# Mutating a minibinder against calpastatin

The target, calpastatin or possibly one domain of it: MTETDAHDARRGDPYALERFVEAQAPVYADVLAELHRGRKSSHWMWFVFPQITGLGGSPMAIRYAIASLAEARAYLDHPVLGTRLRECCEILLGLDGRTAEEIFCYPDVLKLRSSLTLFARASRLGDSVFDTLLAKYYDGKPDPQTLALIE

The starting design, a 72-residue minibinder: SPLTNEEILEAILDDVIEQFDKENPGIEKLTKKEKEEYKKAYKKSGKDKRPIDTNVVQKEFLKALKEAAASQ

Modelled complex:
């Protein structure tokens, strides 16, 4: 546990969600611009559309993995992170004429499916923007590896 | 702290390797050592001197891994 992780726990951030806020701050304008034009071109997937732990073993995948549905729910309830995630999802919902693979390319297109699956399950309402995006871009088919890992 | 370009590049290449491996379950077409060697060669190629475009890096490295596996 780093000093930052211990500090976060003492100050009411038990999942260390500040790591996402810090990672997003320098690049979030680029994230919005890339999504609006329908083509991701820079390196932010790990911490803008995070996945459940267990899908990747790289240092970045481990650092920005969501450990549980409880953490995913806390992420959605976070005033910055939840707002940003929903904003990104609304942009994707508004795009026309492009597939998820055209927007994200391989392998990031697979990470988007995994992230949407996680947050659809973390959402307390059955008709979430995450379910709508799964319908739009993935024929309504969630990521089975993610479902197995969140049980 | 902010990630360096080298750390970002390393992470992108690791993602490609991980997905390449997932698409070939049960049959390893390249060894772990060979995949690390291709990663190191890509980094040495100097392609990271330009601004990193994730899409370009992913496509170039995936192509290199597929070509290496096909030569087995």
């Amino acid at each position: 546990m780093t000093e930052t992780d211990a500090h976060d726990a003492r100050r009411g951030d038990p999942y260390a969600l500040e790591r996402f806020v810090e990672a997003q701050a320098p690049v979030y304008a680029d994230v919005l611009a890339e999504l609006h034009r329908g083509r991701k071109s820079s390196h932010w997937m790990w911490f803008v559309f995070p996945q459940i732990t267990g899908l990747g073993g790289s240092p970045m995948a481990i650092r920005y993995a969501i450990a549980s549905l409880a953490e995913a729910r806390a992420y959605l309830d976070h005033p910055v992170l939840g707002t940003r995630l929903r904003e990104c999802c609304e942009i994707l919902l508004g795009l026309d004429g492009r597939t998820a693979e055209e927007i994200f390319c391989y392998p990031d297109v697979l990470k988007l499916r995994s992230s949407l699956t996680l947050f659809a399950r973390a959402s307390r309402l059955g008709d979430s923007v995450f379910d709508t995006l799964l319908a739009k871009y993935y024929d309504g088919k969630p990521d089975p590896q993610t479902l197995a890992l969140i049980e | 702290s902010p990630l360096t370009n080298e750390e970002i590049l390393e992470a992108i290449l690791d993602d490609v390797i991980e997905q390449f491996d997932k698409e070939n379950p049960g049959i390893e077409k390249l060894t772990k050592k060979e995949k690390e060697e291709y990663k190191k060669a890509y980094k040495k190629s100097g392609k990271d001197k330009r601004p990193i475009d994730t899409n370009v890096v992913q496509k170039e490295f995936l192509k290199a891994l597929k070509e290496a596996a096909a030569s087995q």

The binding site combined target loops (R39 to H43, W46, L55 to S58, C105 and Y106) with helical residues such as P107, D108, L110 and K111. The binder's helix 1 ran past the target's H43, W46 and Y106, while its helix 3 and the preceding loop faced the R39 loop and the stretch from C105 to D108.

Every structure and outcome here was computed, and none was measured. Each design was made from the running best, initially the starting design, and compared with it.

## Design 1: D15F

D15, on binder helix 1, packed against and hydrogen-bonded to the target's W46. It also formed a salt bridge with target K111, while lying near the like charge of D108.

D15F was predicted to be deleterious, and the binder could not be placed reliably. Phenylalanine removed any repulsion from D108, but losing the hydrogen bond and salt bridge probably cost more.

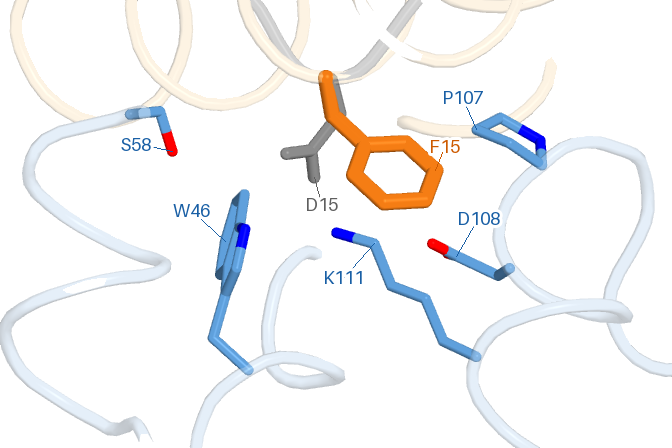
D15F laid onto the earlier pose near target W46, D108 and K111, with the old side chain gray, the new one orange and target residues blue. Dashes in these pictures mark polar contacts in a single prediction; some don't hold up in repeat predictions, and the text doesn't count them.

## Design 2: I8L, D14E and K22Q

All three mutations lay on binder helix 1. I8 had packed on the target's H43, D14 had grazed its S58 and P59, and K22 had hydrogen-bonded to the backbone of its L55.

Predicted binding was weaker, with no dependable pose. Glutamine may have been too short to replace the lysine, but the three effects could not be separated.

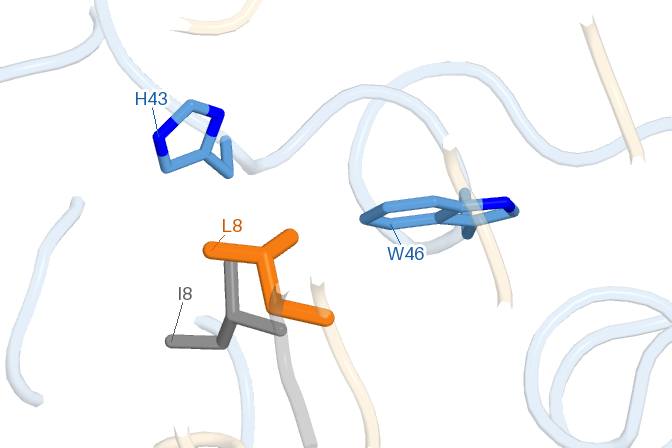
I8L beside target H43 and W46.

## Design 3: F20W, K22R and Q58E

On binder helix 1, F20 lightly touched target Y106 and K22 reached the backbone of target L55. Q58, on helix 3, packed on the target's P107 and hydrogen-bonded to its D108.

The combination was expected to be a weaker binder, and its position was uncertain. A negative glutamate beside target D108 was a plausible liability, although Q58E was not tested alone.

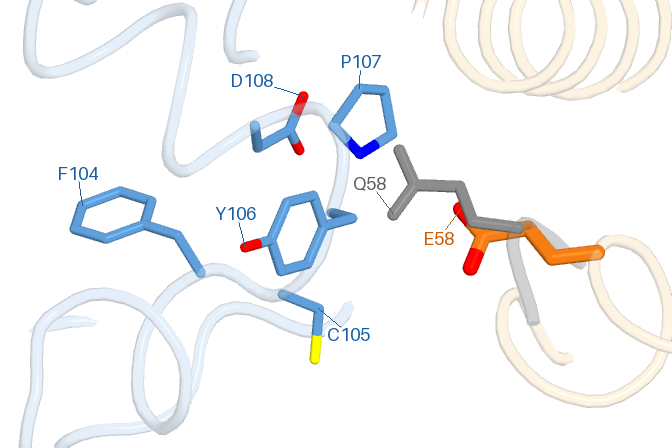
Q58E with target residues F104 to D108.

## Design 4: E18R

E18, on binder helix 1, rested on the target's G56 and hydrogen-bonded to the backbone of its G57 and S58.

Arginine was predicted to diminish binding, and no convincing complex emerged. Backbone NH groups in a loop can cradle a carboxylate, and arginine, a hydrogen-bond donor, would suit such a site poorly.

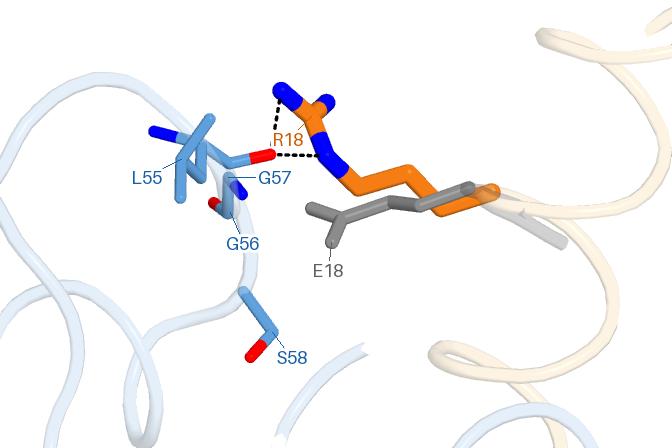
E18R at the target loop from L55 to S58.

## Design 5: E18Q

Glutamine kept the size of the binder's E18 but removed the charge facing the backbone of target G57 and S58.

This mutation was also predicted to be deleterious, leaving the pose unresolved. Together with E18R, it suggested that the loop preferred a negatively charged acceptor.

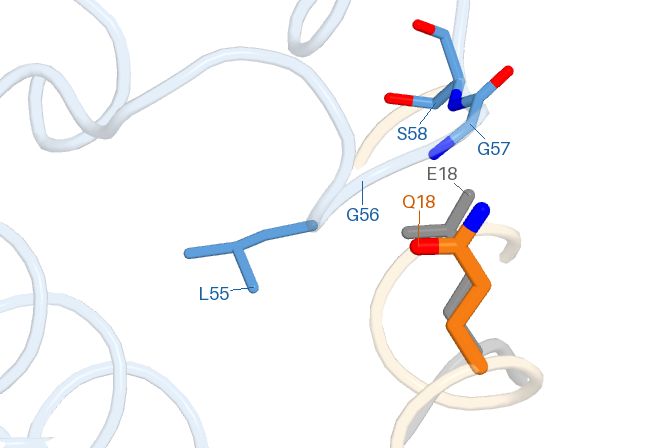
E18Q next to target G56, G57 and S58.

## Design 6: T54K

T54, at the start of binder helix 3, made a backbone-to-backbone hydrogen bond with target S41. It also packed on target S42 and hydrogen-bonded to the backbone of S42 and H43.

With lysine, predicted binding was weaker and the placement unreliable. A long, charged chain probably could not tuck against this loop as threonine had.

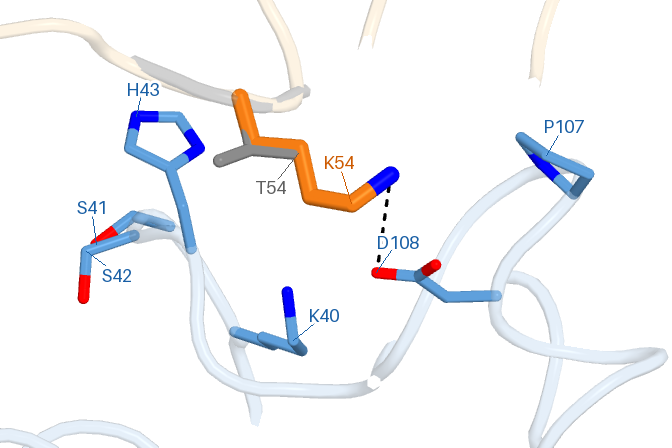
T54K near target K40 to H43, P107 and D108.

## Design 7: Q19M

Q19, on binder helix 1, packed on the target's Y106, P107 and L110, and its backbone hydrogen-bonded to Y106.

Q19M was expected to be a weaker binder and had no well-defined pose. Methionine might have seemed suited to these largely nonpolar neighbours, and the contacts did not explain the result.

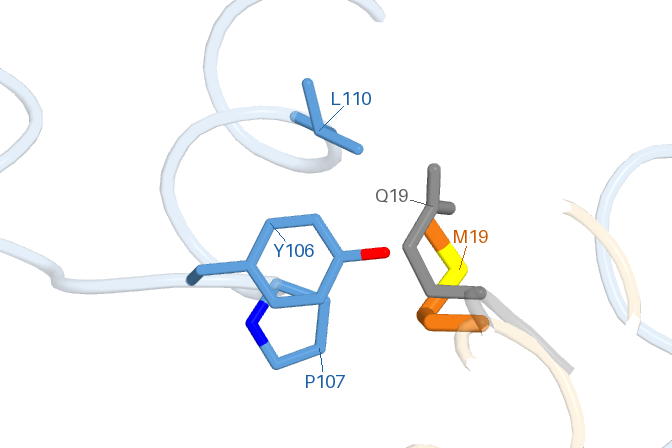
Q19M with target Y106, P107 and L110.

## Design 8: D15W

Tryptophan replaced the binder aspartate that engaged the target's W46 and K111.

The mutation was predicted to diminish binding, and the binder's location became uncertain. As with phenylalanine, an aromatic ring apparently could not make up for the lost carboxylate.

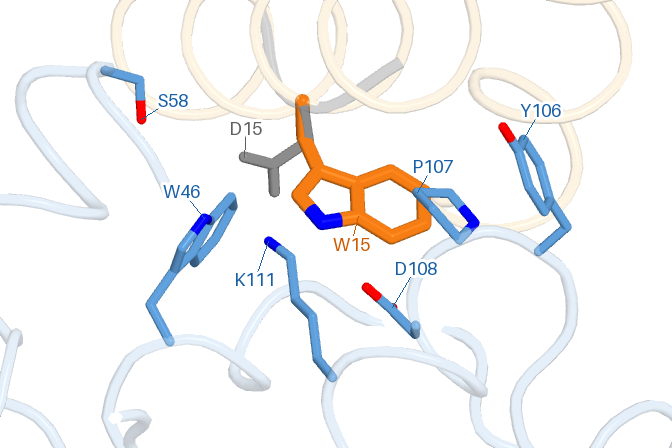
D15W laid onto the earlier pose near target W46, Y106, D108 and K111.

## Design 9: D15N

Asparagine offered nearly the shape of the binder's D15, without the charge that lay between target K111 and D108.

Predicted binding was again weaker, with no trustworthy pose. Because bulk hardly changed, the result pointed to the charge itself, and probably to the salt bridge with target K111.

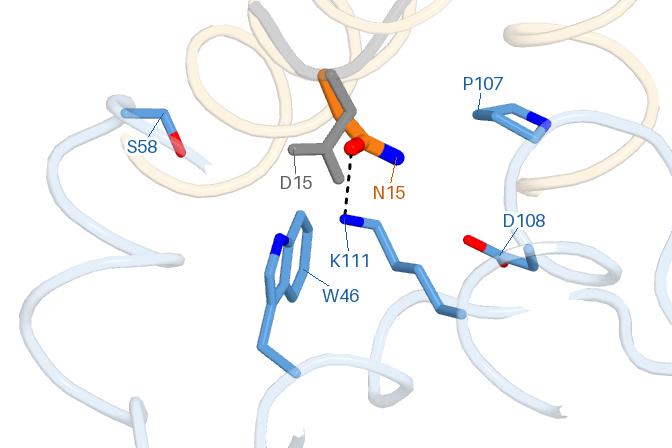
D15N among target W46, D108 and K111.

## Design 10: D14T, T54N and N55M

D14, on binder helix 1, had only brushed target S58 and P59. On helix 3, T54 had held the target's S41 to H43 loop, and N55 had packed on its R39 and C105.

This design was expected to be a stronger binder and became the running best. The binder's T14 packed on target S58, and its M55 on target R39 and C105. Its N54 kept the backbone bond to target S41, packed along S41 to H43, and hydrogen-bonded to H43 and D108. Binder E18 lost its packing on target G56. This comparison alone could not assign credit to any one mutation.

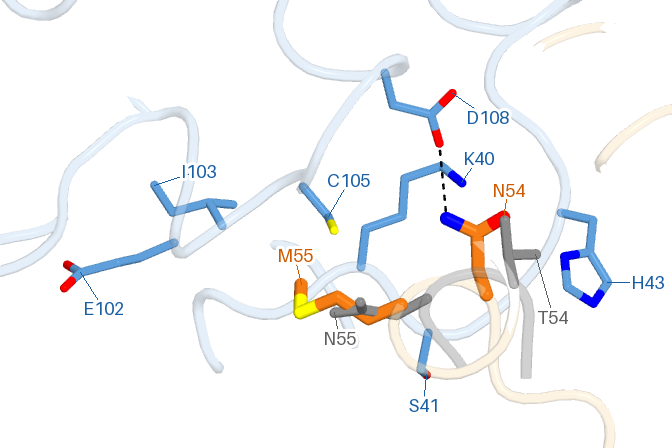
T54N and N55M near target S41, H43, C105 and D108.

## Design 11: M55N

The binder's M55, lying against target R39 and C105, was returned to asparagine while T14 and N54 stayed.

The reversion was predicted to be deleterious, and the complex was no longer well defined. Methionine therefore appeared to contribute, perhaps by covering the cysteine and the nonpolar stem of the arginine better.

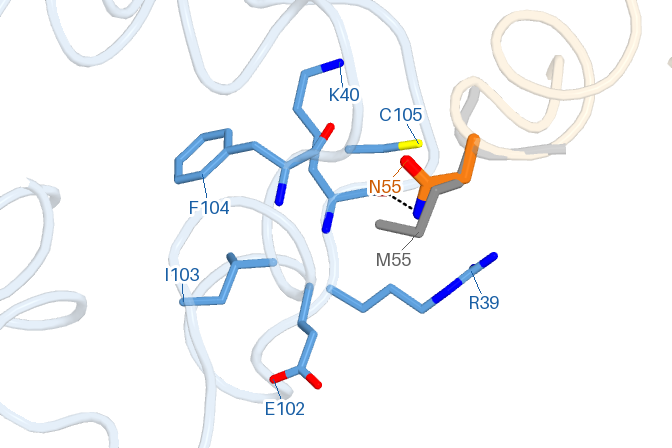
M55N with target R39, K40 and E102 to C105.

## Design 12: I12L, D15S and D53E

On binder helix 1, I12 packed on target H43 and W46. D15 now hydrogen-bonded to target S58 as well as W46, and still paired with K111. The binder's loop residue D53 formed a salt bridge with target R39.

Predicted binding was much weaker, and no reliable pose was found. Losing the charge of D15 fitted the earlier results, but either of the other mutations could have contributed.

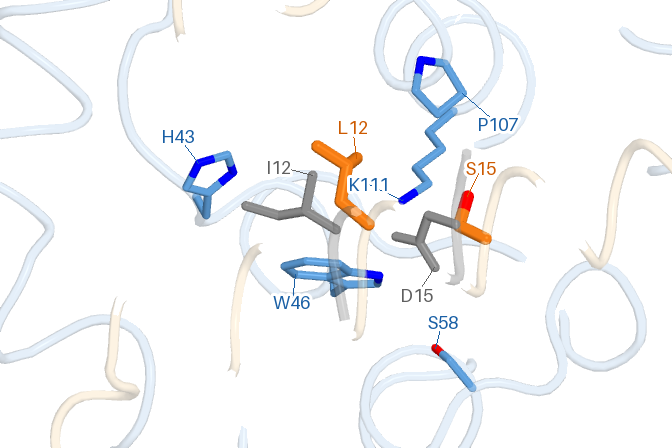
D15S and I12L near target H43, W46, S58 and K111.

## Design 13: D53F

Phenylalanine replaced D53, the partner of target R39 just before binder helix 3.

D53F was predicted to diminish binding sharply, leaving the binder without a clear position. The salt bridge was the likely loss. An aspartate just before a helix can also cap it, so the binder's own structure may have suffered.

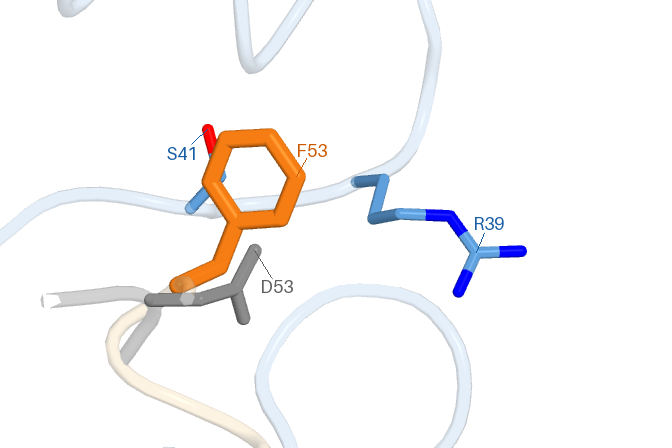
D53F beside target R39 and S41.

## Design 14: D15K

This mutation reversed the charge of binder D15, which contacted target W46, S58 and K111 and lay in the vicinity of D108.

The design was expected to be a far weaker binder, with an unresolved pose. Any attraction to target D108 was probably outweighed by replacing the K111 salt bridge with repulsion.

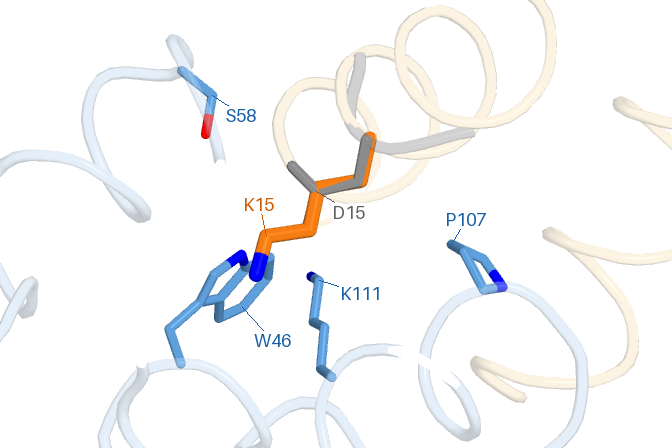
D15K laid onto the earlier pose near target W46, S58 and K111.

## Design 15: N54T

The binder's N54, which packed along target S41 to H43 and hydrogen-bonded to H43 and D108, was returned to threonine.

N54T was predicted to boost binding greatly and became the running best, carrying T14 and M55 forward. Threonine kept the backbone bond to target S41, packed on S42 and hydrogen-bonded to the backbone of S41 and H43. Elsewhere, binder T14 lost its packing on target S58. Binder D15 lost its bond to that serine and its packing on K111, and again lay close to D108.

A compact hydroxyl side chain probably fitted the loop backbone better than asparagine or lysine. Design 10 had apparently gained despite T54N, showing how a combination can hide an unfavorable mutation.

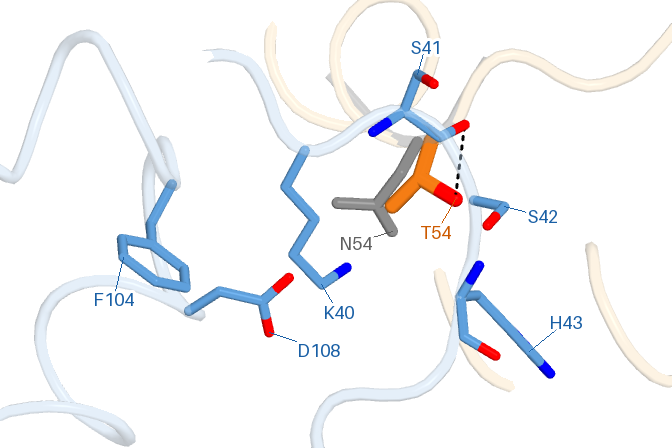
N54T with target K40 to H43, F104 and D108.

## Design 16: M55N

With T54 restored, the binder's M55 packed on target F104 as well as R39 and C105. Asparagine was tried again in this setting.

Predicted binding was weaker. N55 still touched target R39 and C105 and added a hydrogen bond to the backbone of K40, but lost F104. Methionine was thus favored in both backgrounds, probably for its nonpolar reach.

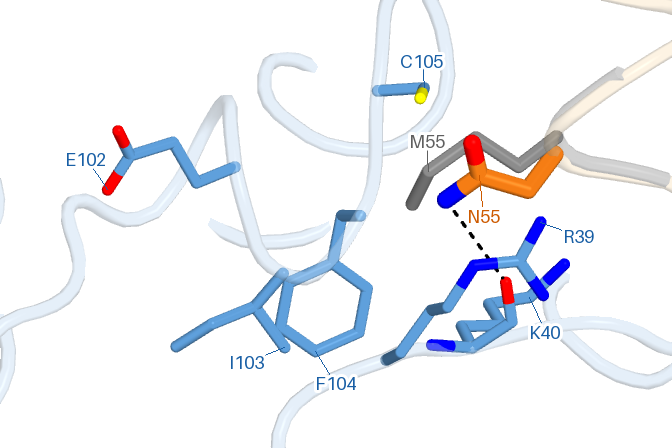
M55N near target R39, K40, F104 and C105.

## Design 17: K22R

K22, on binder helix 1, hydrogen-bonded to the backbone of target L55. Here arginine replaced it with no accompanying mutation.

K22R was predicted to be deleterious. Yet R22 kept the bond and also packed on target L55, while binder E18 and T54 gained hydrogen bonds to the backbone of target S58 and S42, respectively. These added contacts left the outcome unexplained.

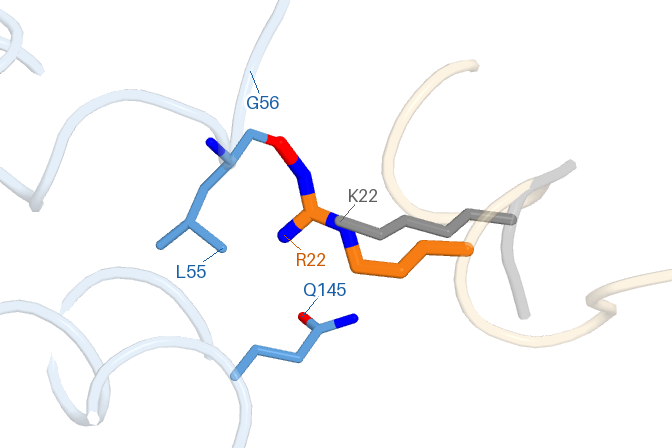
K22R with target L55, G56 and Q145.

## Design 18: V56E

V56, on binder helix 3, sat at the edge of the interface and only skimmed target R39.

Glutamate was predicted to boost binding substantially, and this design became the running best. E56 also had only marginal contact with target R39. Binder V16 gained packing on target Y106, while binder Q19 lost its backbone bond to that tyrosine and binder Q58 its packing on target P107.

The contacts did not account for so large a gain. Longer-range attraction to the target's R39 and K40 was one possibility, as was replacing an exposed valine with a more helix-friendly residue.

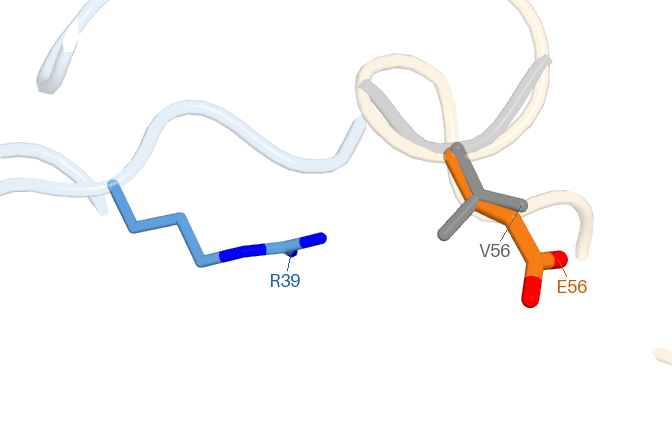
V56E beside target R39.

## The resulting design

Design 18 was the best overall, carrying D14T, N55M and V56E. It had a confidently modelled interface and was expected to be a much stronger binder than the start, though the separate contribution of D14T remained unknown.

Its sequence: SPLTNEEILEAILTDVIEQFDKENPGIEKLTKKEKEEYKKAYKKSGKDKRPIDTMEVQKEFLKALKEAAASQ

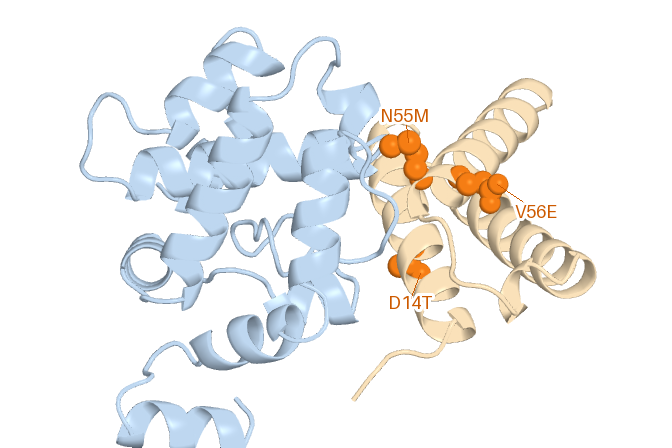
The whole final complex, with the target pale blue, the binder pale orange and side chains that differ from the start as orange spheres.

## What the predictions favor against this target

On binder helix 1, the predictions favor aspartate at 15, facing target W46 and K111, and glutamate at 18, facing the backbone of target G57 and S58. They also prefer glutamine to methionine at 19 and lysine to arginine at 22. Binder I8 and A11 pack on target H43 and W46, while binder V16, Q19, F20, E23 and L62 surround target Y106, although most of these were not tested individually.

Around binder helix 3, the predictions favor aspartate at 53 to pair with target R39, threonine at 54 against the target's S41 to H43 backbone, and methionine at 55 over target R39, F104 and C105. Glutamate is preferred to valine at the peripheral binder position 56.

The changes to avoid in the binder are neutralizing or reversing the charges at 15 and 18, placing aromatic rings at 15 or 53, enlarging the threonine at 54, and returning 55 to asparagine. More tentatively, the predictions favor keeping binder position 58 uncharged beside target D108.